Student: What surface does this 71-residue minibinder cover on its target, the bacteriophage Gp15 protein from Pseudobutyrivibrio?

Target: MATTKARRTNERFYDAYLDFDCQLCELLGVEKDGVQAYRMRMKEAWYEAKELIPEWESIDQRLEVIRERYQVLKQGKSKFDDVHGKDEDVVWIQIFRERLDAQADPLAKYSKLSFEKKKKDKGIFQKLGKLFK

Starting binder: PSLRELLEQAVAEYPDDPDAAYDLLADFAVQWLRDNGYLDDNEDDDDDEFDRAIEEMLRLMREYRAWVQAQ

Computed backbone of the complex, before any changes:
Amino acid sequence: MATTKARRTNERFYDAYLDFDCQLCELLGVEKDGVQAYRMRMKEAWYEAKELIPEWESIDQRLEVIRERYQVLKQGKSKFDDVHGKDEDVVWIQIFRERLDAQADPLAKYSKLSFEKKKKDKGIFQKLGKLFK
Amino acid sequence: PSLRELLEQAVAEYPDDPDAAYDLLADFAVQWLRDNGYLDDNEDDDDDEFDRAIEEMLRLMREYRAWVQAQ
């Protein structure tokens, strides 16, 4: 019983992950492993972005887990009877893909917030420079 | 509870950041799918029903996001 349901869940997850990874490859301009590429972009901005975007760390952790689960399934490590893709992961992926399509994902949010902060800081410097003259 | 109600619960957890609410929705949506029988052991060989349920979930999320952005 659990074995048949688990196999169907693994297949759904495997297919969902591949589509998701391909989407990220296209978004980031990489040939493979788009999920890891996305995570590396999150690492590059980690310390500033973590303070601006509360979900930053939890999203990176979820991406790490689903990528690891994919790698186990890809390698055919069936000695773990209970190592499965999960329906929860499929749902999470589809929600995140919806955020990507809407440019509401963490990297897009950070890019927008970082740009607005830099614009605000430059305006302050320009006003201060004017006063010193 | 309806999917719309679950979406509203996730948004209430992040009242100033509706985009962050989507991170919580995966957990709530799985429970909704289970409560409505889409993850039931009795759904043998009906992968199309699971896919349709996910598409309905995504449709409702798009509606809700548009409503929030219009406020």

Tutor: A mostly helical one, where the target's hydrophobic V90, V91 and I95 lie among charged residues such as R8, R12, D87, E98 and R99. The binder meets it with its second and third helices and the loop between them. All structures and binding effects here come from evaluating computed models, and none is measured.

Student: With the starting binder as the working design, is the F50H variant predicted to be the better binder?

Tutor: No, predicted far worse. The binder's F50, in helix 3, rests against target R12, D87 and V90, and with histidine no reliable binding arrangement emerges. The smaller, more polar ring probably fills that space poorly.

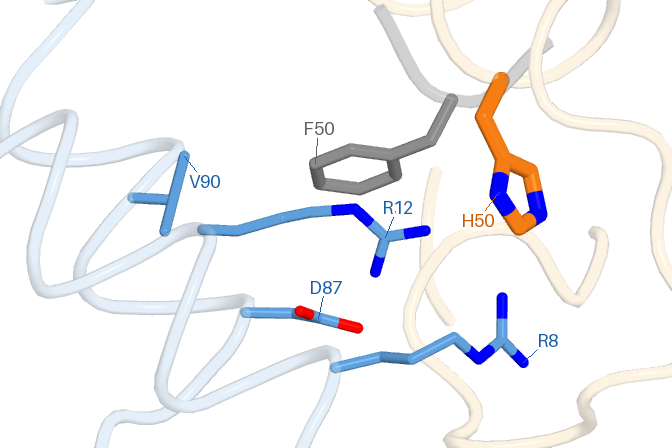
F50H is overlaid on the earlier pose, with the old side chain gray, the new one orange, and target R8, R12, D87 and V90 blue. Throughout, dashed lines are the polar contacts of just the one model drawn; some don't hold up in repeat predictions, and the text doesn't count them.

Student: Does M61V with R62P weaken the interaction?

Tutor: Yes, the predicted interaction weakens greatly. In binder helix 3, M61 touches target I95 and R62 forms a salt bridge with target E98. The variant cannot be placed with confidence. Proline removes the charge and may disrupt the helix, but this trial cannot apportion blame.

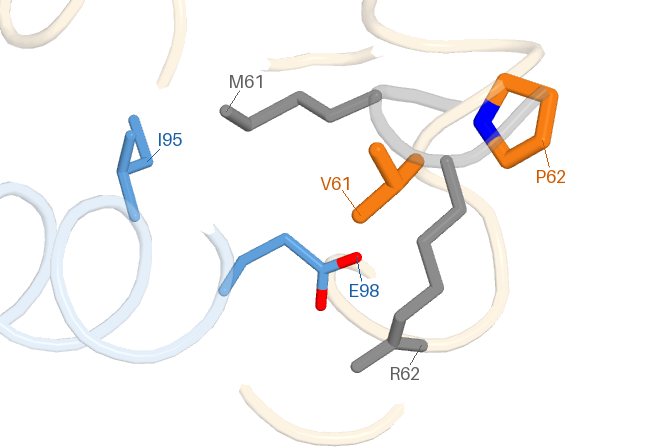
M61V and R62P are shown with target I95 and E98.

Student: What does M61D alone do to affinity?

Tutor: It is predicted to reduce it, and the binder's placement is again uncertain. Aspartate offers a short, charged side chain where methionine meets the target's I95, and burying that charge is probably costly.

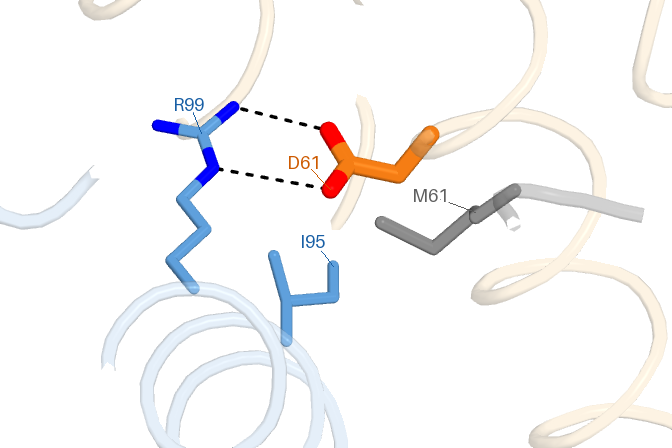
M61D is shown with target I95 and R99.

Student: Is the D47L variant predicted to bind more strongly?

Tutor: No, it appears comparable. D47, in binder helix 3, forms salt bridges with target R8 and R12, whereas leucine simply lies against R8. Binder D45 also reaches target K5, while F50 leaves target V90. The new packing may offset the lost attraction.

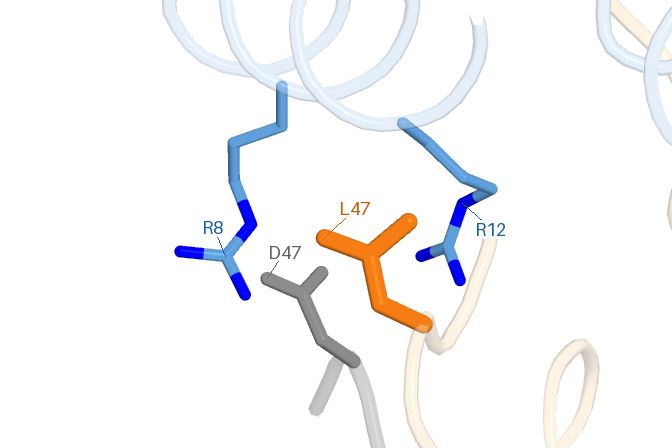
D47L is shown with target R8 and R12.

Student: Is A20V predicted to make a better binder?

Tutor: No, predicted comparable. Neither alanine nor valine at this helix 2 position keeps a steady contact with the target, so the extra hydrophobic bulk seems to go unused.

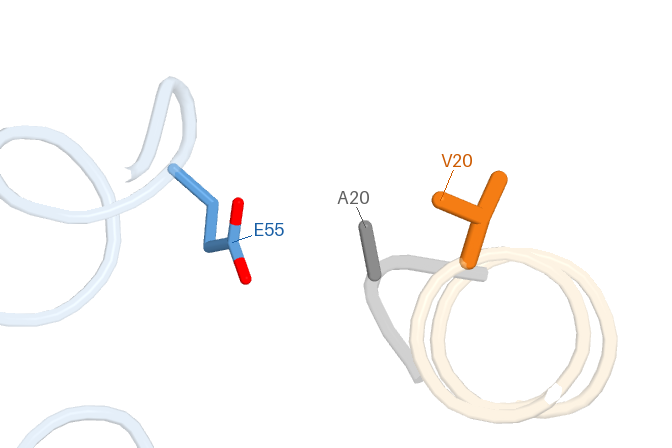
A20V is shown with target E55.

Student: Does L25W weaken the interaction?

Tutor: No, the modelled interaction is essentially unaffected. Here in helix 2, neither leucine nor the larger tryptophan consistently touches the target.

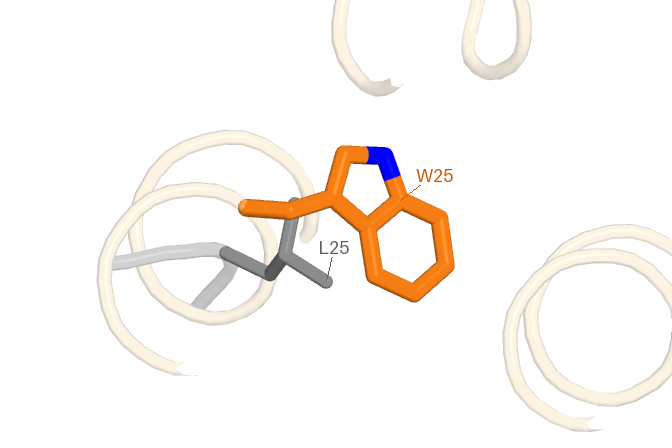
L25W is shown with the old binder overlaid on the new pose and no target residue close enough to draw.

Student: What does L58F do to affinity?

Tutor: It reduces predicted affinity sharply. L58, in binder helix 3, sits against target Q94 and E98, and the variant has no dependable fit. A rigid aromatic ring may be too bulky there, even though it is also hydrophobic.

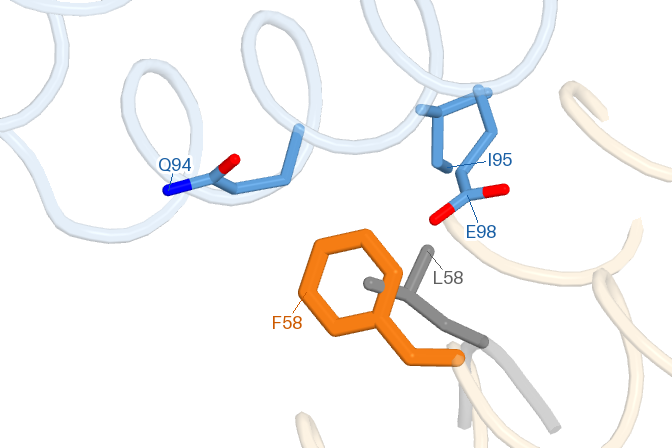
L58F is shown with target Q94, I95 and E98.

Student: Is the D19G variant predicted to bind more strongly?

Tutor: Yes, it appears to bind far more strongly, and it becomes the working design. D19, in binder helix 2, leans on target A104 and K109. Glycine instead makes a backbone hydrogen bond to target R99, suggesting that removing the side chain lets the main chain approach. The gain comes despite binder R62 losing its packing against target E98.

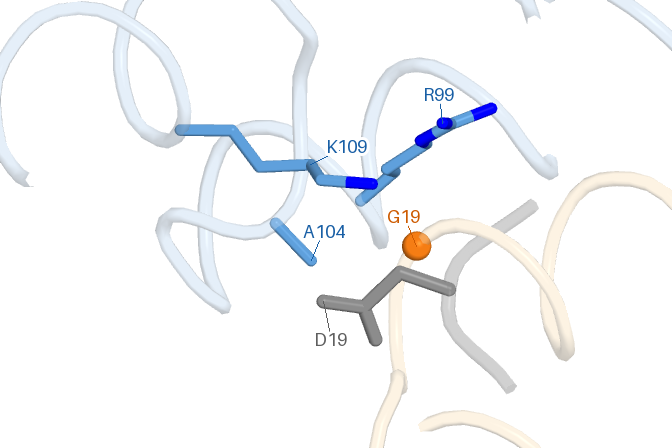
D19G is shown with target R99, A104 and K109.

Student: Is adding Y22M and F50Y predicted to give a better binder?

Tutor: No, predicted far worse. In the working design, helix 2's Y22 spreads across target E98, R99, A102 and A104, while methionine retains only R99. Tyrosine at binder position 50 keeps target R12 and D87 and adds a hydrogen bond to D87. Elsewhere, binder E43 meets target T3 and binder L33 leaves target V91. Losing Y22's broad ring is a plausible cause, but neither substitution is isolated.

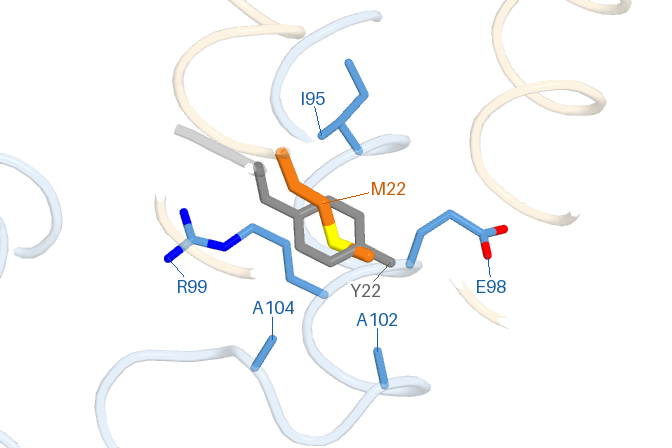
Y22M is shown with target I95, E98, R99, A102 and A104.

Student: Does G19Y weaken the interaction?

Tutor: Yes, it greatly weakens the predicted interaction. Tyrosine touches target A104, but the backbone bond to R99 disappears, and binder Y22 loses target A102. New packing of binder I54 against target V91, and of L58 and R62 against target E98, does not compensate.

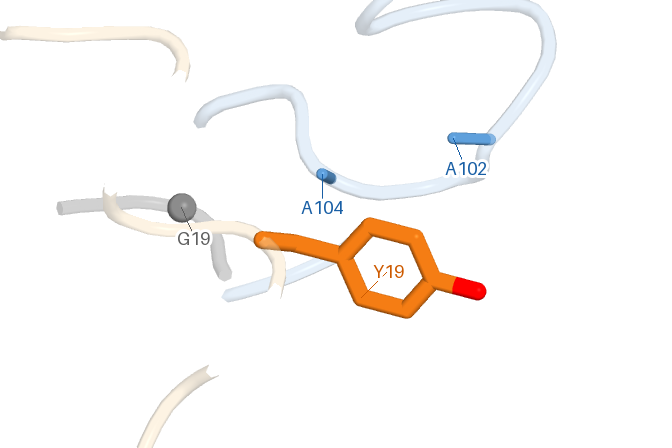
G19Y is shown with target A102 and A104, the old binder overlaid on the new pose.

Student: And what does G19L do to affinity?

Tutor: It is expected to reduce it sharply. Leucine contacts target A104 and K109, and binder I54 gains target V91, but the backbone bond is again missing. Charged, aromatic and aliphatic side chains all trail glycine, which points to limited room.

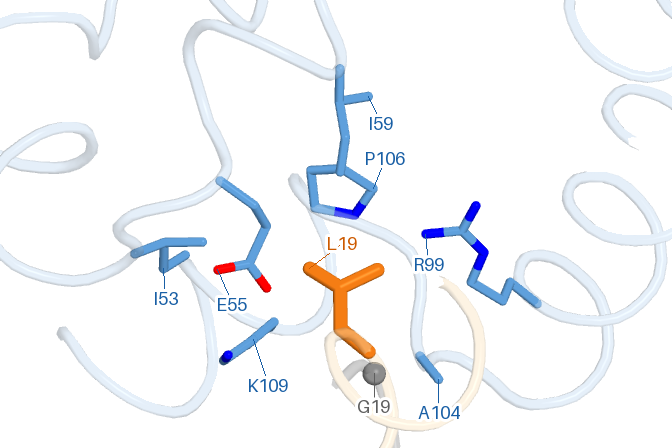
G19L is shown with target residues including R99, A104 and K109.

Student: Is the variant with D45A and M61L predicted to bind more strongly?

Tutor: Yes, it appears to, and both substitutions join the working design. In the binder's loop, D45 has no steady contact and alanine only grazes target K5. L61 meets target I95 and E98, as methionine does in this background. Binder Y22 gains target I95, and binder D40 gains target T9 and a backbone hydrogen bond to D87, while binder L39 loses target E88. The interface may settle more snugly, though neither substitution can take the credit alone.

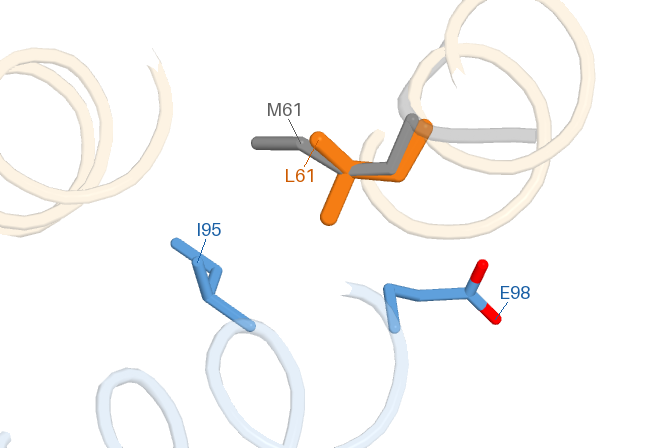
M61L is shown with target I95 and E98.

Student: Is the L25F variant predicted to be the better binder here?

Tutor: Yes, predicted better, so it is carried forward. The binder's L25 now just brushes target I95, whereas phenylalanine packs against it, and binder L39 picks up target D87. The ring probably extends the hydrophobic cover. Size alone seems insufficient, given the neutral L25W, although that trial uses an earlier working design.

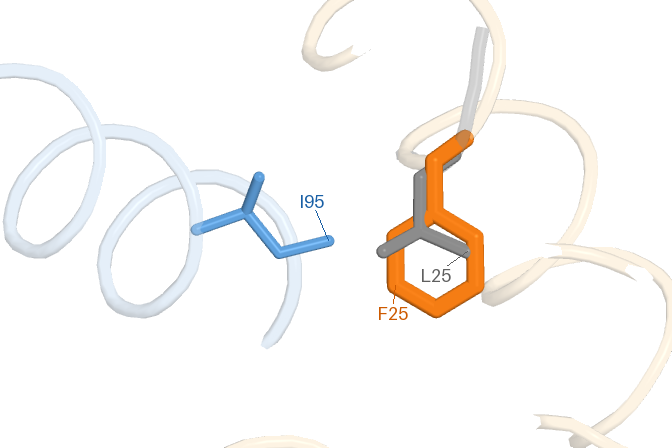
L25F is shown with target I95.

Student: Does A21V weaken the interaction?

Tutor: No, it is essentially unaffected in the predictions. Neither residue at this helix 2 position steadily contacts the target. Binder R62 gains packing against target E98, while L39 loses target D87 and Q69 loses its hydrogen bond to the backbone of target D101, with no clear net effect.

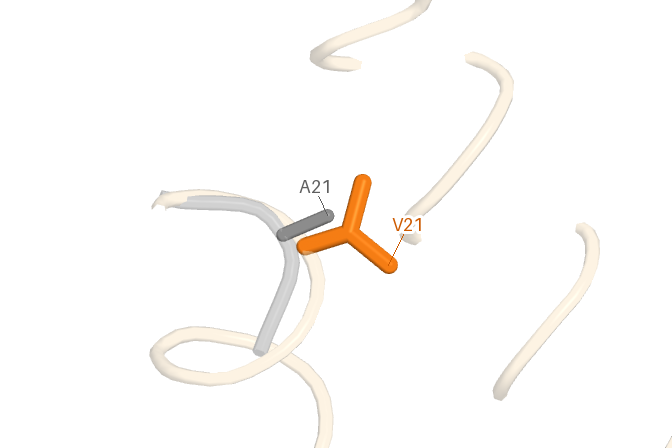
A21V is shown with no target residue near enough to draw.

Student: What does D23S do to affinity?

Tutor: It leaves predicted affinity about where it is. D23, in binder helix 2, forms a salt bridge with target R99 but also sits against the like-charged target E55. Serine hydrogen-bonds to E55 instead, so the lost attraction and the relieved repulsion may roughly cancel.

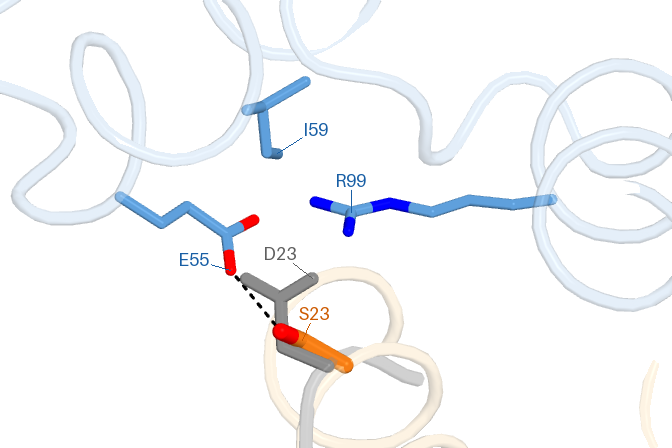
D23S is shown with target E55, I59 and R99.

Student: Is the Y38V variant predicted to bind more strongly?

Tutor: No, it appears comparable. Either residue at this binder loop position only skims target D87. Binder F50 loses contact with target V91, without an evident cost.

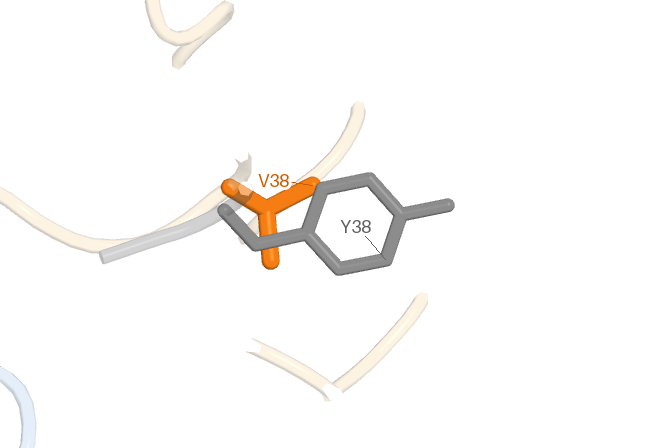
Y38V is shown with no target residue within drawing range.

Student: Which design ranks highest overall?

Tutor: The one carrying D19G, L25F, D45A and M61L. It is predicted to bind far better than the start, with a confidently modelled interface.

Its sequence: PSLRELLEQAVAEYPDDPGAAYDLFADFAVQWLRDNGYLDDNEDADDDEFDRAIEEMLRLLREYRAWVQAQ

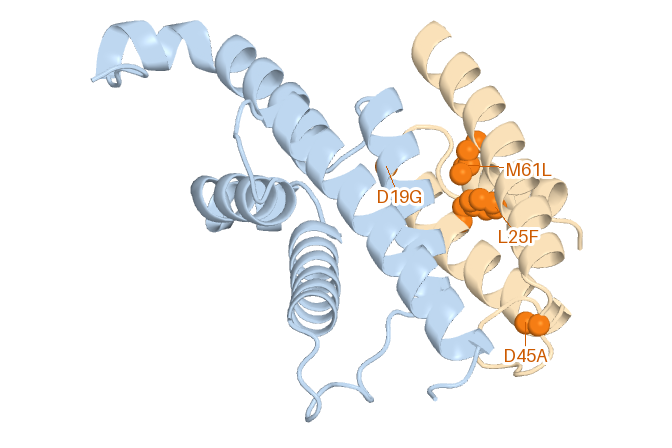
The whole final complex is shown with the target pale blue, the binder pale orange, and side chains that differ from the start as orange spheres.

Student: So what does this target want from a binder?

Tutor: The predictions favor hydrophobic cover over the target's V91 and I95, supplied by the binder's F25, A26, V30, L33, M57 and L61. Around that center they favor phenylalanine at binder position 50, leucine at 58 and probably tyrosine at 22, though its evidence comes from a paired substitution. At 19 they favor glycine, whose backbone can bond to target R99.

Salt bridges line the edges, from binder D47 to target K5, R8 and R12, from binder R34 to target E88, and from binder R62 and R65 to target E98. Not every charge appears essential, since the binder tolerates D47L and D23S. The predictions argue against bulky or acidic side chains at 19, histidine at 50, phenylalanine at 58, aspartate at 61 and, less certainly, proline within helix 3. They favor added hydrophobic bulk only where it both reaches the target and has room to fit.